The target is the type II restriction enzyme HgiCI from Herpetosiphon aurantiacus.

Target sequence: MNYQRSFEDLEFNAIKWWPQELSATVAEASVLPILISSQDLFISILKLSGTHPEQIFDVINAAQISANLFLKHLVVLADYGGEMIKRLGKEFQEIFPRMDSTLEYYMNYTFKGEQYTYIFKKLPIKGLDNSKLAIDGKAIIEIKPLSDLYRDMIMILLYGSTTEQFNLAGLEKCEIGTILGKNEIIYTYITQKYLYVSRITNGANTNSLGQIAQTYVCDILSKYLPNDYSVTRNGKILLSDLNSQDSTKTSFDILVEFADKKVGIEVSFQVTTNSTIERKAGQARDRQNRMHAHYYWIAYVIDGAGNFERSGAVRAICRYSDCTVAYSESEIAVLAAFIQEKFNA

Starting nanobody, numbered sequentially along the chain: QVQLVESGGALVQPGGSLRLSCAASGFTFSSYYMRWYRQAPGKEREWVAAISSSGGSVTYEDSVKGRFTISRDDARNTVYLQMNSLKPEDTAVYYCAAERWTFKLTVDSFTSEITYYDHWGQGTQVTVSS

This is the structural model for those sequences.
């Protein structure tokens, strides 16, 4: 009935991340959905790890999170990408001192004002990179146990910024250890860092993620709509027949048709902020007017934490939309109800 | 039954060395943080050194840094304290201690159950006399 939503109502119903049922498919295009789906577990581990500097490993084991997935969380949060990991491996012996008596390498670090010495158990190794750590692509879903190599890497990413060598090999970025057990700031810190860093990790696969999102919406709409409705990705409508000057068709991310009735649907799912939502907002009034001139409707499916950072653009879309919903199945069912109401009226 | 048995305490001259041992039984040694404490006559017990369950992280009280070394041998369920350059103020009963936390995380990840275990030995006397 009330399909025109405020920004606040839309955000309240938003999932802000990828739907859980798409996690495997999106993992082939980006590691971000797996990180988001495990984020609450990761936060809980950090909250419980504030008593001793290596207590985090006991908590990781109790949580039964794979070591490579946990390490990837730290790599992403620290912005300690594969180039920095390779540099760390190449320069390891120049960065970290070696004990005279055992010839083992070590790191002096600080936890809650006390100085500790961590003795590396596996590092250095030749050819340290993301592949050896199983933190890229499909490898992230492999379950890796908490080995000595993972322990060494986790210690560096937690405490590297507290060492005397913090200016070397990007170790100043390795600061997560300073917030362990600080419940009041952990959630905000991680959420803000994920928004910033997810821009970097999503850029390579943005087109693929958009296609996945459109397919998801189409699949849910087809579940709730009558079989004789046509649901088409990248559908086109001729909106100039009354003028006869222009035969160029107008494209929509999804087009739903039954008899002479049409709903054009625009889809935007952005975990990072970018200009895509601004462009849709700028077009929203004109596109609605052109659809209404032909007695058609326009709707939007808007979600993703990054889109909600652009509140002005999302408010404009809500204003010039006949129906605006988020990405959950229950939200897309509301869109299906809107379409049926309009097609049966 | 849990046991921590210290050994190696002795009378030694200033500047000398001793190695304390603490043999553990009745629990999963590799899961425990191991610590050394000492208590001089008429003084409160003070911590001396600690080693993480993995053996990866060590820390020392300021007055013993550079002179004492903590280590562990998980195959023998034993923690050691190598004491070098001993001073009369190191005279104390030295205690071995073990601690562990276990964690149970709920589905919502915002609630947890934490259980703490703490075990102590009976101590071994170290005397540094001029």
């Amino acid at each position: 009935m009330n399909y025109q939503r405020s920004f606040e109502d839309l955000e309240f119903n938003a999932i802000k991340w990828w739907p859980q049922e798409l996690s495997a498919t999106v993992a082939e295009a980006s590691v971000l959905p797996i990180l988001i789906s495990s984020q609450d577990l990761f936060i809980s581990i950090l909250k419980l790890s504030g008593t001793h500097p290596e207590q985090i490993f006991d908590v990781i084991n109790a949580a039964q999170i794979s070591a490579n997935l946990f390490l990837k969380h730290l790599v992403v949060l620290a912005d300690y990408g594969g180039e920095m990991i390779k540099r760390l491996g190449k320069e390891f012996q120049e960065i970290f001192p070696r004990m005279d008596s055992t010839l083992e390498y070590y790191m002096n670090y600080t936890f809650k004002g006390e100085q500790y010495t961590y003795i590396f158990k596996k590092l250095p190794i030749k050819g340290l990179d993301n592949s050896k750590l199983a933190i890229d692509g499909k490898a992230i879903i492999e379950i890796k146990p908490l080995s000595d190599l993972y322990r060494d890497m986790i210690m560096i990413l937690l405490y590297g910024s507290t060492t005397e060598q913090f200016n070397l090999a990007g170790l100043e970025k390795c600061e997560i250890g300073t917030i362990l057990g600080k419940n009041e700031i952990i959630y905000t810190y991680i959420t803000q860092k994920y928004l910033y860093v997810s821009r970097i990790t999503n850029g390579a696969n943005t087109n693929s993620l958009g296609q996945i999102a459109q397919t998801y919406v189409c699949d849910i709409l087809s579940k709730y709509l009558p079989n004789d409705y046509s649901v088409t990705r990248n559908g086109k409508i001729l909106l100039s027949d009354l003028n006869s000057q222009d035969s160029t068709k107008t494209s929509f991310d999804i087009l739903v048709e039954f008899a002479d009735k049409k709903v054009g649907i625009e889809v935007s799912f952005q975990v990072t902020t970018n200009s895509t939502i601004e462009r849709k907002a700028g077009q929203a009034r004109d596109r609605q007017n052109r659809m209404h001139a032909h007695y058609y409707w326009i709707a939007y499916v808007i979600d993703g934490a990054g889109n909600f950072e652009r509140s002005g653009a999302v408010r404009a879309i809500c204003r010039y939309s006949d129906c605006t919903v988020a990405y959950s199945e229950s939200e897309i069912a509301v869109l299906a109800a809107f379409i049926q109401e309009k097609f049966n009226a | 039954q849990v046991q921590l048995v210290e050994s190696g305490g002795a009378l030694v001259q200033p500047g000398g060395s001793l190695r304390l041992s603490c043999a553990a039984s009745g629990f999963t040694f590799s899961s425990y943080y191991m610590r050394w404490y000492r208590q001089a006559p008429g003084k409160e017990r003070e911590w001396v050194a600690a080693i993480s369950s993995s053996g990866g992280s060590v820390t020392y009280e300021d007055s013993v840094k550079g002179r004492f070394t903590i280590s562990r041998d998980d195959a023998r369920n034993t923690v050691y304290l190598q004491m070098n350059s001993l001073k009369p103020e190191d005279t104390a009963v030295y205690y071995c201690a073990a601690e562990r936390w276990t964690f149970k995380l709920t589905v919502d990840s915002f609630t947890s159950e934490i259980t703490y275990y703490d075990h102590w030995g009976q101590g071994t006397q170290v005397t540094v006399s001029s």

All structures and outcomes here reflect a computed picture of the interface, and none was measured in a laboratory.

The first variant, Trp101Met in CDR3, was a far poorer predicted binder than the starting design. The tryptophan had rested against the target's Thr51 and His52, and with methionine the nanobody could not be placed reliably. A slender, flexible chain probably could not replace the broad face of the indole ring.

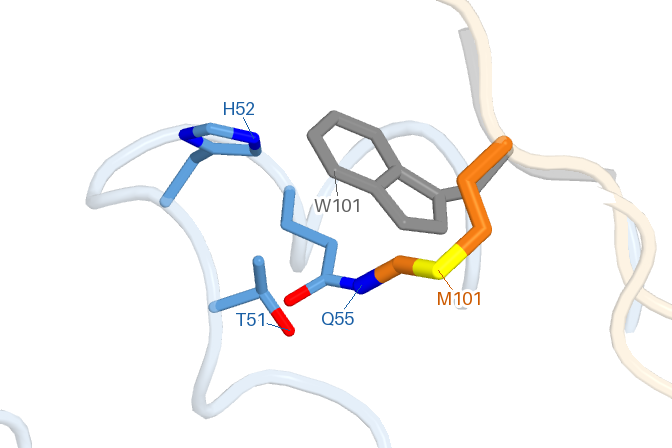
Trp101Met is shown with the old side chain in gray, the new one in orange, and target residues Thr51, His52 and Gln55 in blue. In every panel, a dashed line is a polar contact in that particular model; some don't hold up in repeat predictions, and the text doesn't count them.

Pairing Trp101Met with Lys104Ile, also in CDR3, came out far behind the start in the prediction. Lys104 had made no consistent contact with the target, and again no dependable complex emerged. The added hydrophobic residue did not make up for the missing tryptophan.

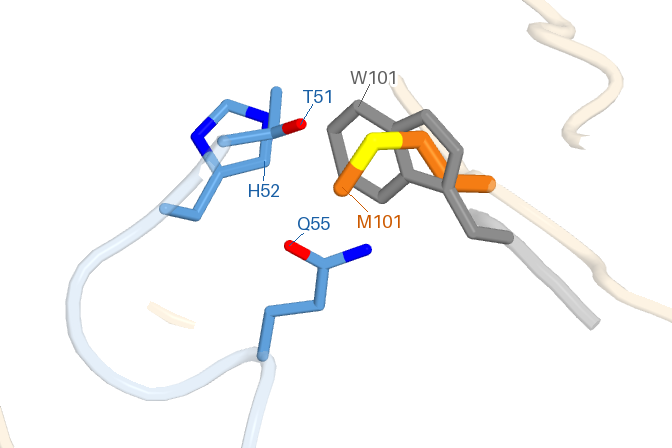
Trp101Met in the double variant is shown beside target Thr51, His52 and Gln55.

Val58Tyr in CDR2, together with Phe110Gly in CDR3, scored above the start. Binder position 58 kept its main-chain hydrogen bond to the backbone of target Thr117, while the new ring lay against Thr117 and Ile119 on that strand. Phe110 had only grazed the target's Asp40, Ser44 and Lys47, and glycine made no lasting contact. Fuller coverage of the strand is a plausible explanation, although this variant could not separate the two effects. Both mutations were carried forward.

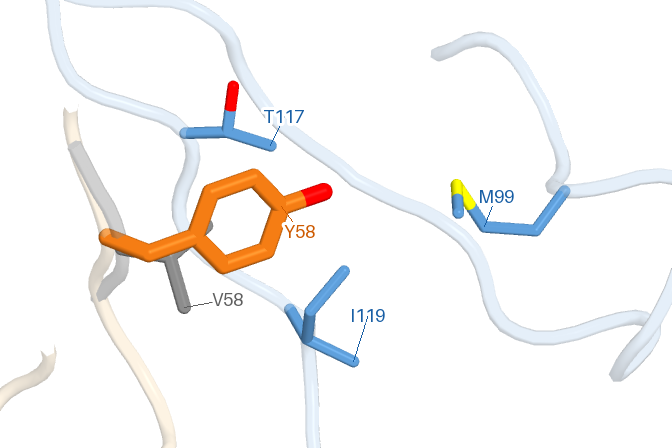
Val58Tyr is shown with target Met99, Thr117 and Ile119.

Trp101Gly combined with the reversion Gly110Phe scored far below the best design so far. Glycine left no side chain to meet target Thr51 and His52, and the modelled binding mode became uncertain. Given the earlier Trp101Met result, the lost indole was the likelier cause.

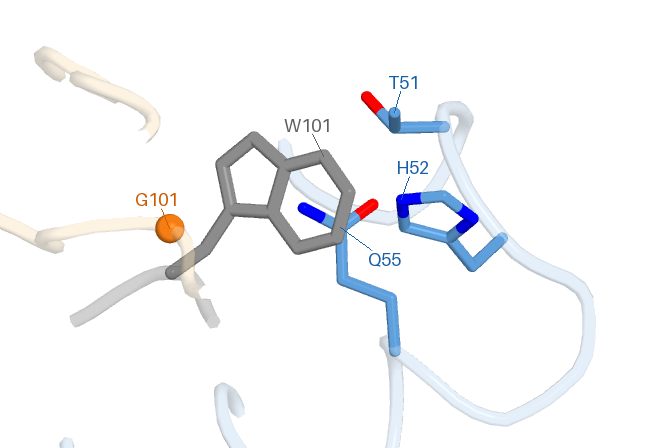
Trp101Gly is shown near target Thr51, His52 and Gln55.

Gly56Tyr in CDR2 gave a poorer predicted binder than the best design so far. The backbone hydrogen bond to target Ile119 survived, and the tyrosine added contact with target Tyr118 and Lys121. Elsewhere, binder Ser54 lost its backbone hydrogen bond to Lys121, while binder Trp47 and Phe103 reached target Glu114 and Leu48, respectively. Binder Asp62 also came close to Glu114. Repulsion between these acids may have offset the added packing, but the contacts did not settle the cause.

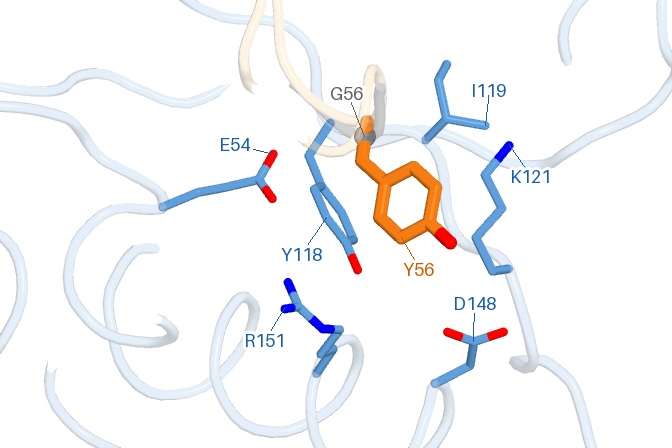
Gly56Tyr is shown among target residues including Glu54, Tyr118, Ile119 and Lys121.

With Phe103Asn in CDR3, the design fell far behind the best so far in the prediction. The phenylalanine had sat against Gln55, Asp58 and Val59 on a helical part of the target, and without it no reliable arrangement was found. A small polar amide was probably ill suited to a surface that a hydrophobic ring had covered.

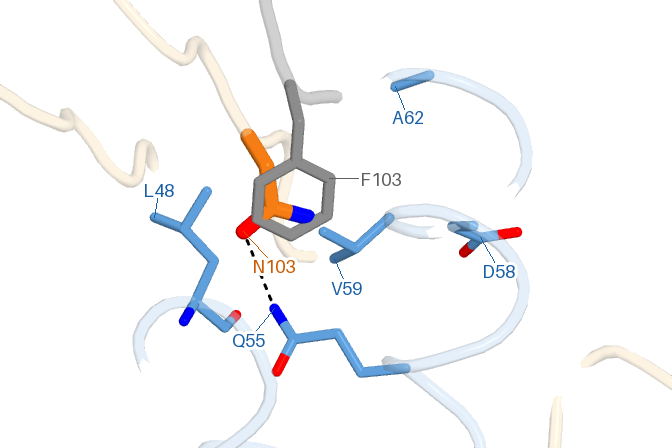
Phe103Asn is shown with target Leu48, Gln55, Asp58, Val59 and Ala62.

Gly56Gln came out ahead in the prediction and joined the best design so far. Like tyrosine, glutamine contacted target Tyr118 and Lys121 and preserved the backbone pairing with Ile119. It also formed hydrogen bonds to Tyr118 and to the Ile119 backbone, and binder Tyr33 gained one to the backbone of target Glu54. Binder Ser54 lost its bond to Lys121 here too, so that loss did not distinguish the two substitutions. The advantage plausibly came from a flexible amide that could both fill the space and find polar partners.

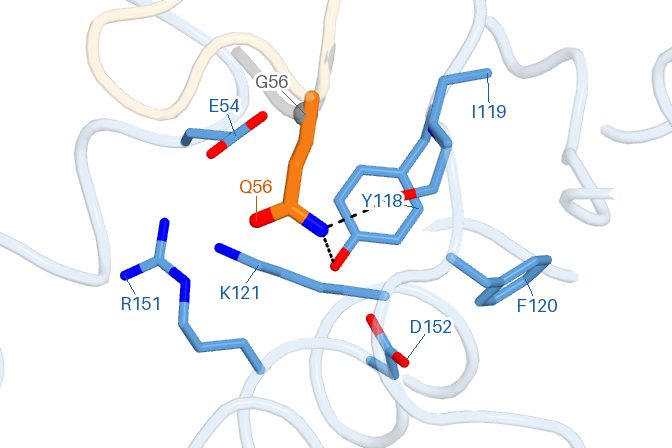
Gly56Gln is shown among target residues including Tyr118, Ile119, Phe120 and Lys121.

Tyr33Asp in CDR1 was a far poorer predicted binder than this new best design. Tyrosine had leaned on target His52 and hydrogen-bonded to the backbone of target Glu54 and Gln55. With aspartate, the complex could not be modelled with confidence. The mutation removed the ring and probably brought a negative charge near Glu54, either of which could have hurt.

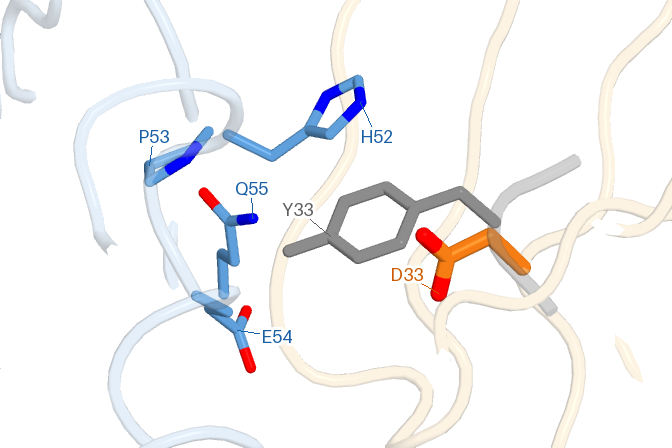
Tyr33Asp is shown beside target His52, Pro53, Glu54 and Gln55.

At the same position, Tyr33Met scored about level with the best design so far and was not kept. Methionine held the contact with target His52 but gave up the tyrosine's hydrogen bonds. CDR3 exchanged some contacts, with Trp101 gaining a backbone hydrogen bond to target Gln55 and Ser112 leaving target Leu48. This suggested that covering His52 mattered more than the bonds made by the hydroxyl.

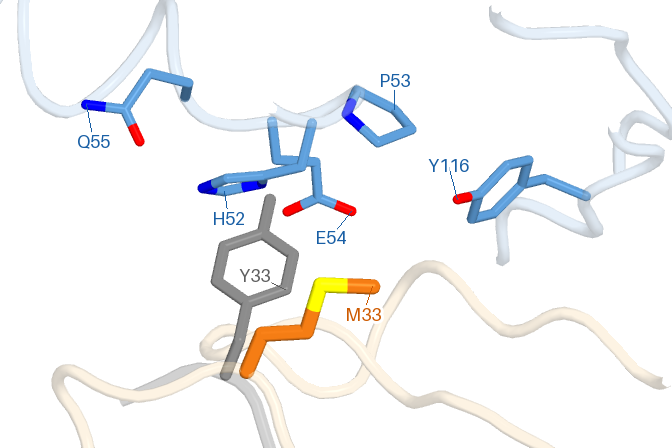
Tyr33Met is shown with target His52, Pro53, Glu54, Gln55 and Tyr116.

Ser52His in CDR2 scored far below the best design so far. Serine had both touched and hydrogen-bonded to target Glu54, whereas histidine only touched it. The bonds from binder Tyr33 to the Glu54 backbone and from binder Gln56 to target Tyr118 also disappeared. The larger ring seems to have disturbed a close polar arrangement that suited a small hydroxyl.

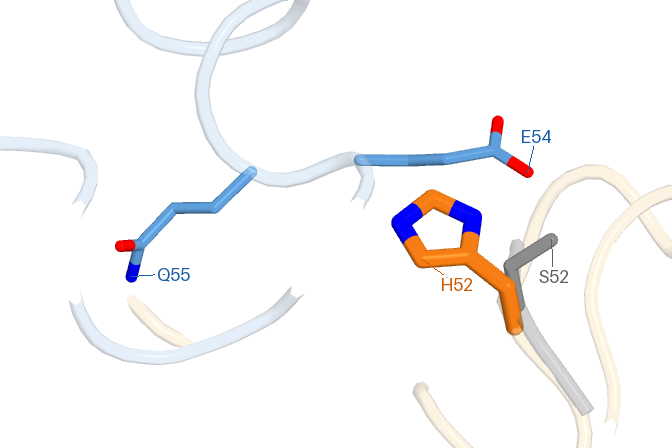
The binder's Ser52His is shown next to target Glu54 and Gln55.

Tyr33Trp made a better predicted binder and was carried into the best design so far. In place of the tyrosine's bonds to the target backbone, tryptophan hydrogen-bonded to target His52 and spread across His52, Pro53 and Tyr116. In CDR3, Phe103 traded target Gln55 for Ala62, Leu105 reached target Ser44, and Val107 met target Asp40. Taken with the aspartate and methionine results, this suggested that the site favored a large, mostly nonpolar side chain, with the indole adding breadth and a hydrogen bond donor.

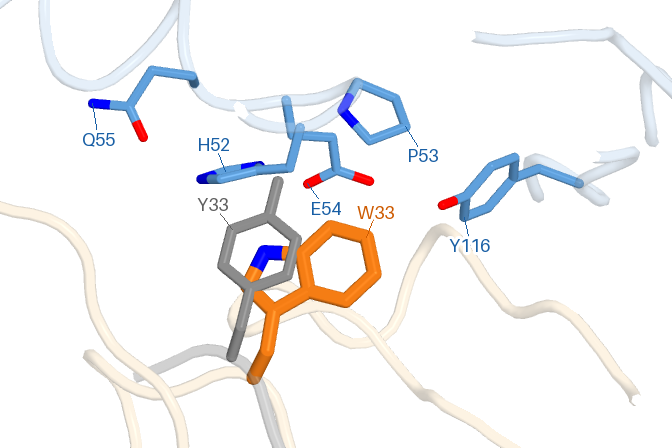
Tyr33Trp is shown against target His52, Pro53, Glu54, Gln55 and Tyr116.

Tyr58Arg came out roughly even with the best design so far, so tyrosine stayed. Arginine retained the backbone bond to target Thr117 and the contact with Ile119, but no longer lay against Thr117. Binder Lys65 gained a hydrogen bond to target Gln115, while binder Ile114 lost touch with target Thr51. The long aliphatic part of arginine may have stood in for the ring over Ile119.

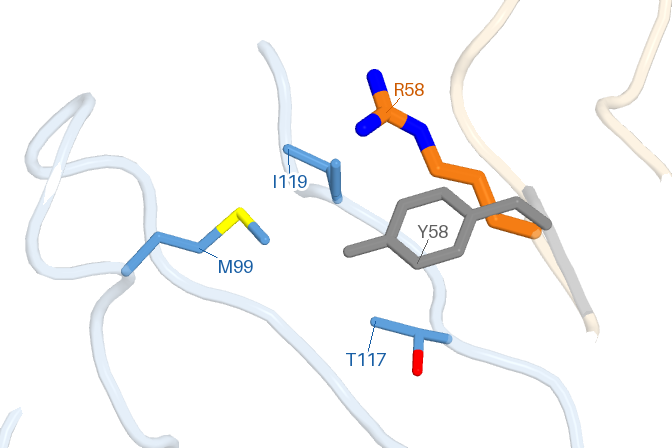
Tyr58Arg is shown alongside target Met99, Thr117 and Ile119.

The reversion Tyr58Val, combined with Phe103Met, landed far behind the best design so far in the prediction. Valine kept only the backbone bond to target Thr117. Phe103 had spanned target Leu48, Asp58, Val59 and Ala62, whereas methionine met just Gln55 and Val59. The binder's Leu105, Val107 and Ile114 also lost contacts. Thinner packing on both the strand and the helices probably contributed, though neither mutation was tested alone.

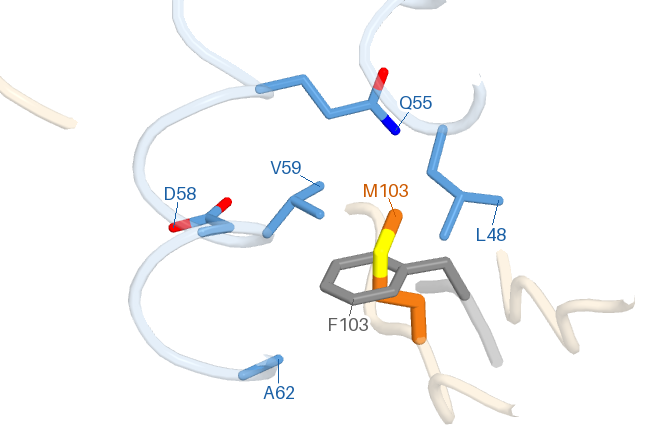
Phe103Met is shown with target Leu48, Gln55, Asp58, Val59 and Ala62.

Trp101Gln scored below the best design so far. Glutamine stayed against target Thr51 and formed a hydrogen bond to Gln55, but lost the contact with His52. Among other shifts, binder Phe103 lost target Asp58 and Ala62 and regained Gln55. The new polar bond apparently did not replace the ring's packing. The setback was smaller than with methionine or glycine, but those were tried in different backgrounds, so glutamine was not necessarily the better substitute.

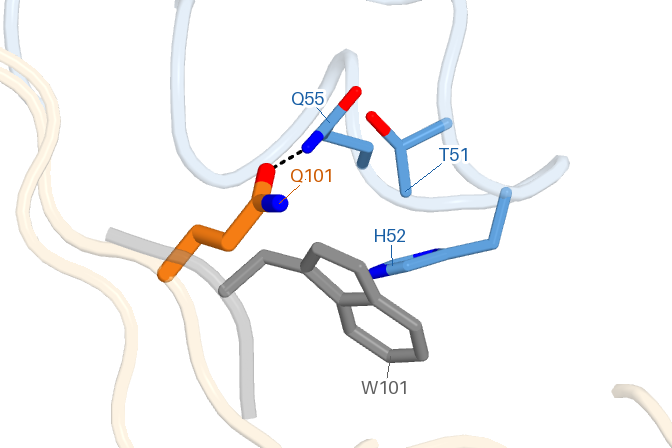
Trp101Gln is shown near target Thr51, His52 and Gln55.

The best design overall carried Tyr33Trp, Gly56Gln, Val58Tyr and Phe110Gly. It was a far better predicted binder than the start, and its interface was modelled with confidence.

Final sequence: QVQLVESGGALVQPGGSLRLSCAASGFTFSSYWMRWYRQAPGKEREWVAAISSSGQSYTYEDSVKGRFTISRDDARNTVYLQMNSLKPEDTAVYYCAAERWTFKLTVDSGTSEITYYDHWGQGTQVTVSS

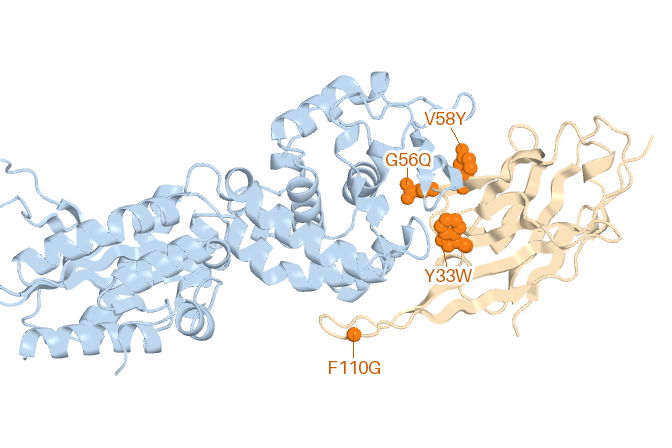
The whole final complex is shown with the target in pale blue, the binder in pale orange, and the side chains that differ from the start as orange spheres.

Against this target, the predictions favor large aromatic side chains at binder positions 33, 101 and 103. Tryptophans at 33 and 101 cover the target loop around His52. Phe103 covers the helical surface around target Leu48 and Val59, and the binder's Leu105, Val107 and Ile114 extend that nonpolar contact, although they were never varied. The design needs no side chain at position 110.

In CDR2, the predictions favor a small hydroxyl at position 52, which joins binder Ser54 and Ser57 in hydrogen-bonding to target Glu54. They also favor backbone pairing with target Thr117 and Ile119, supported by glutamine at binder position 56 and by a side chain at 58 long enough to reach Ile119, such as tyrosine or arginine. The changes to avoid are smaller, nonaromatic replacements for Trp101 or Phe103, aspartate at 33, a bulky residue such as histidine at 52, and tyrosine at 56.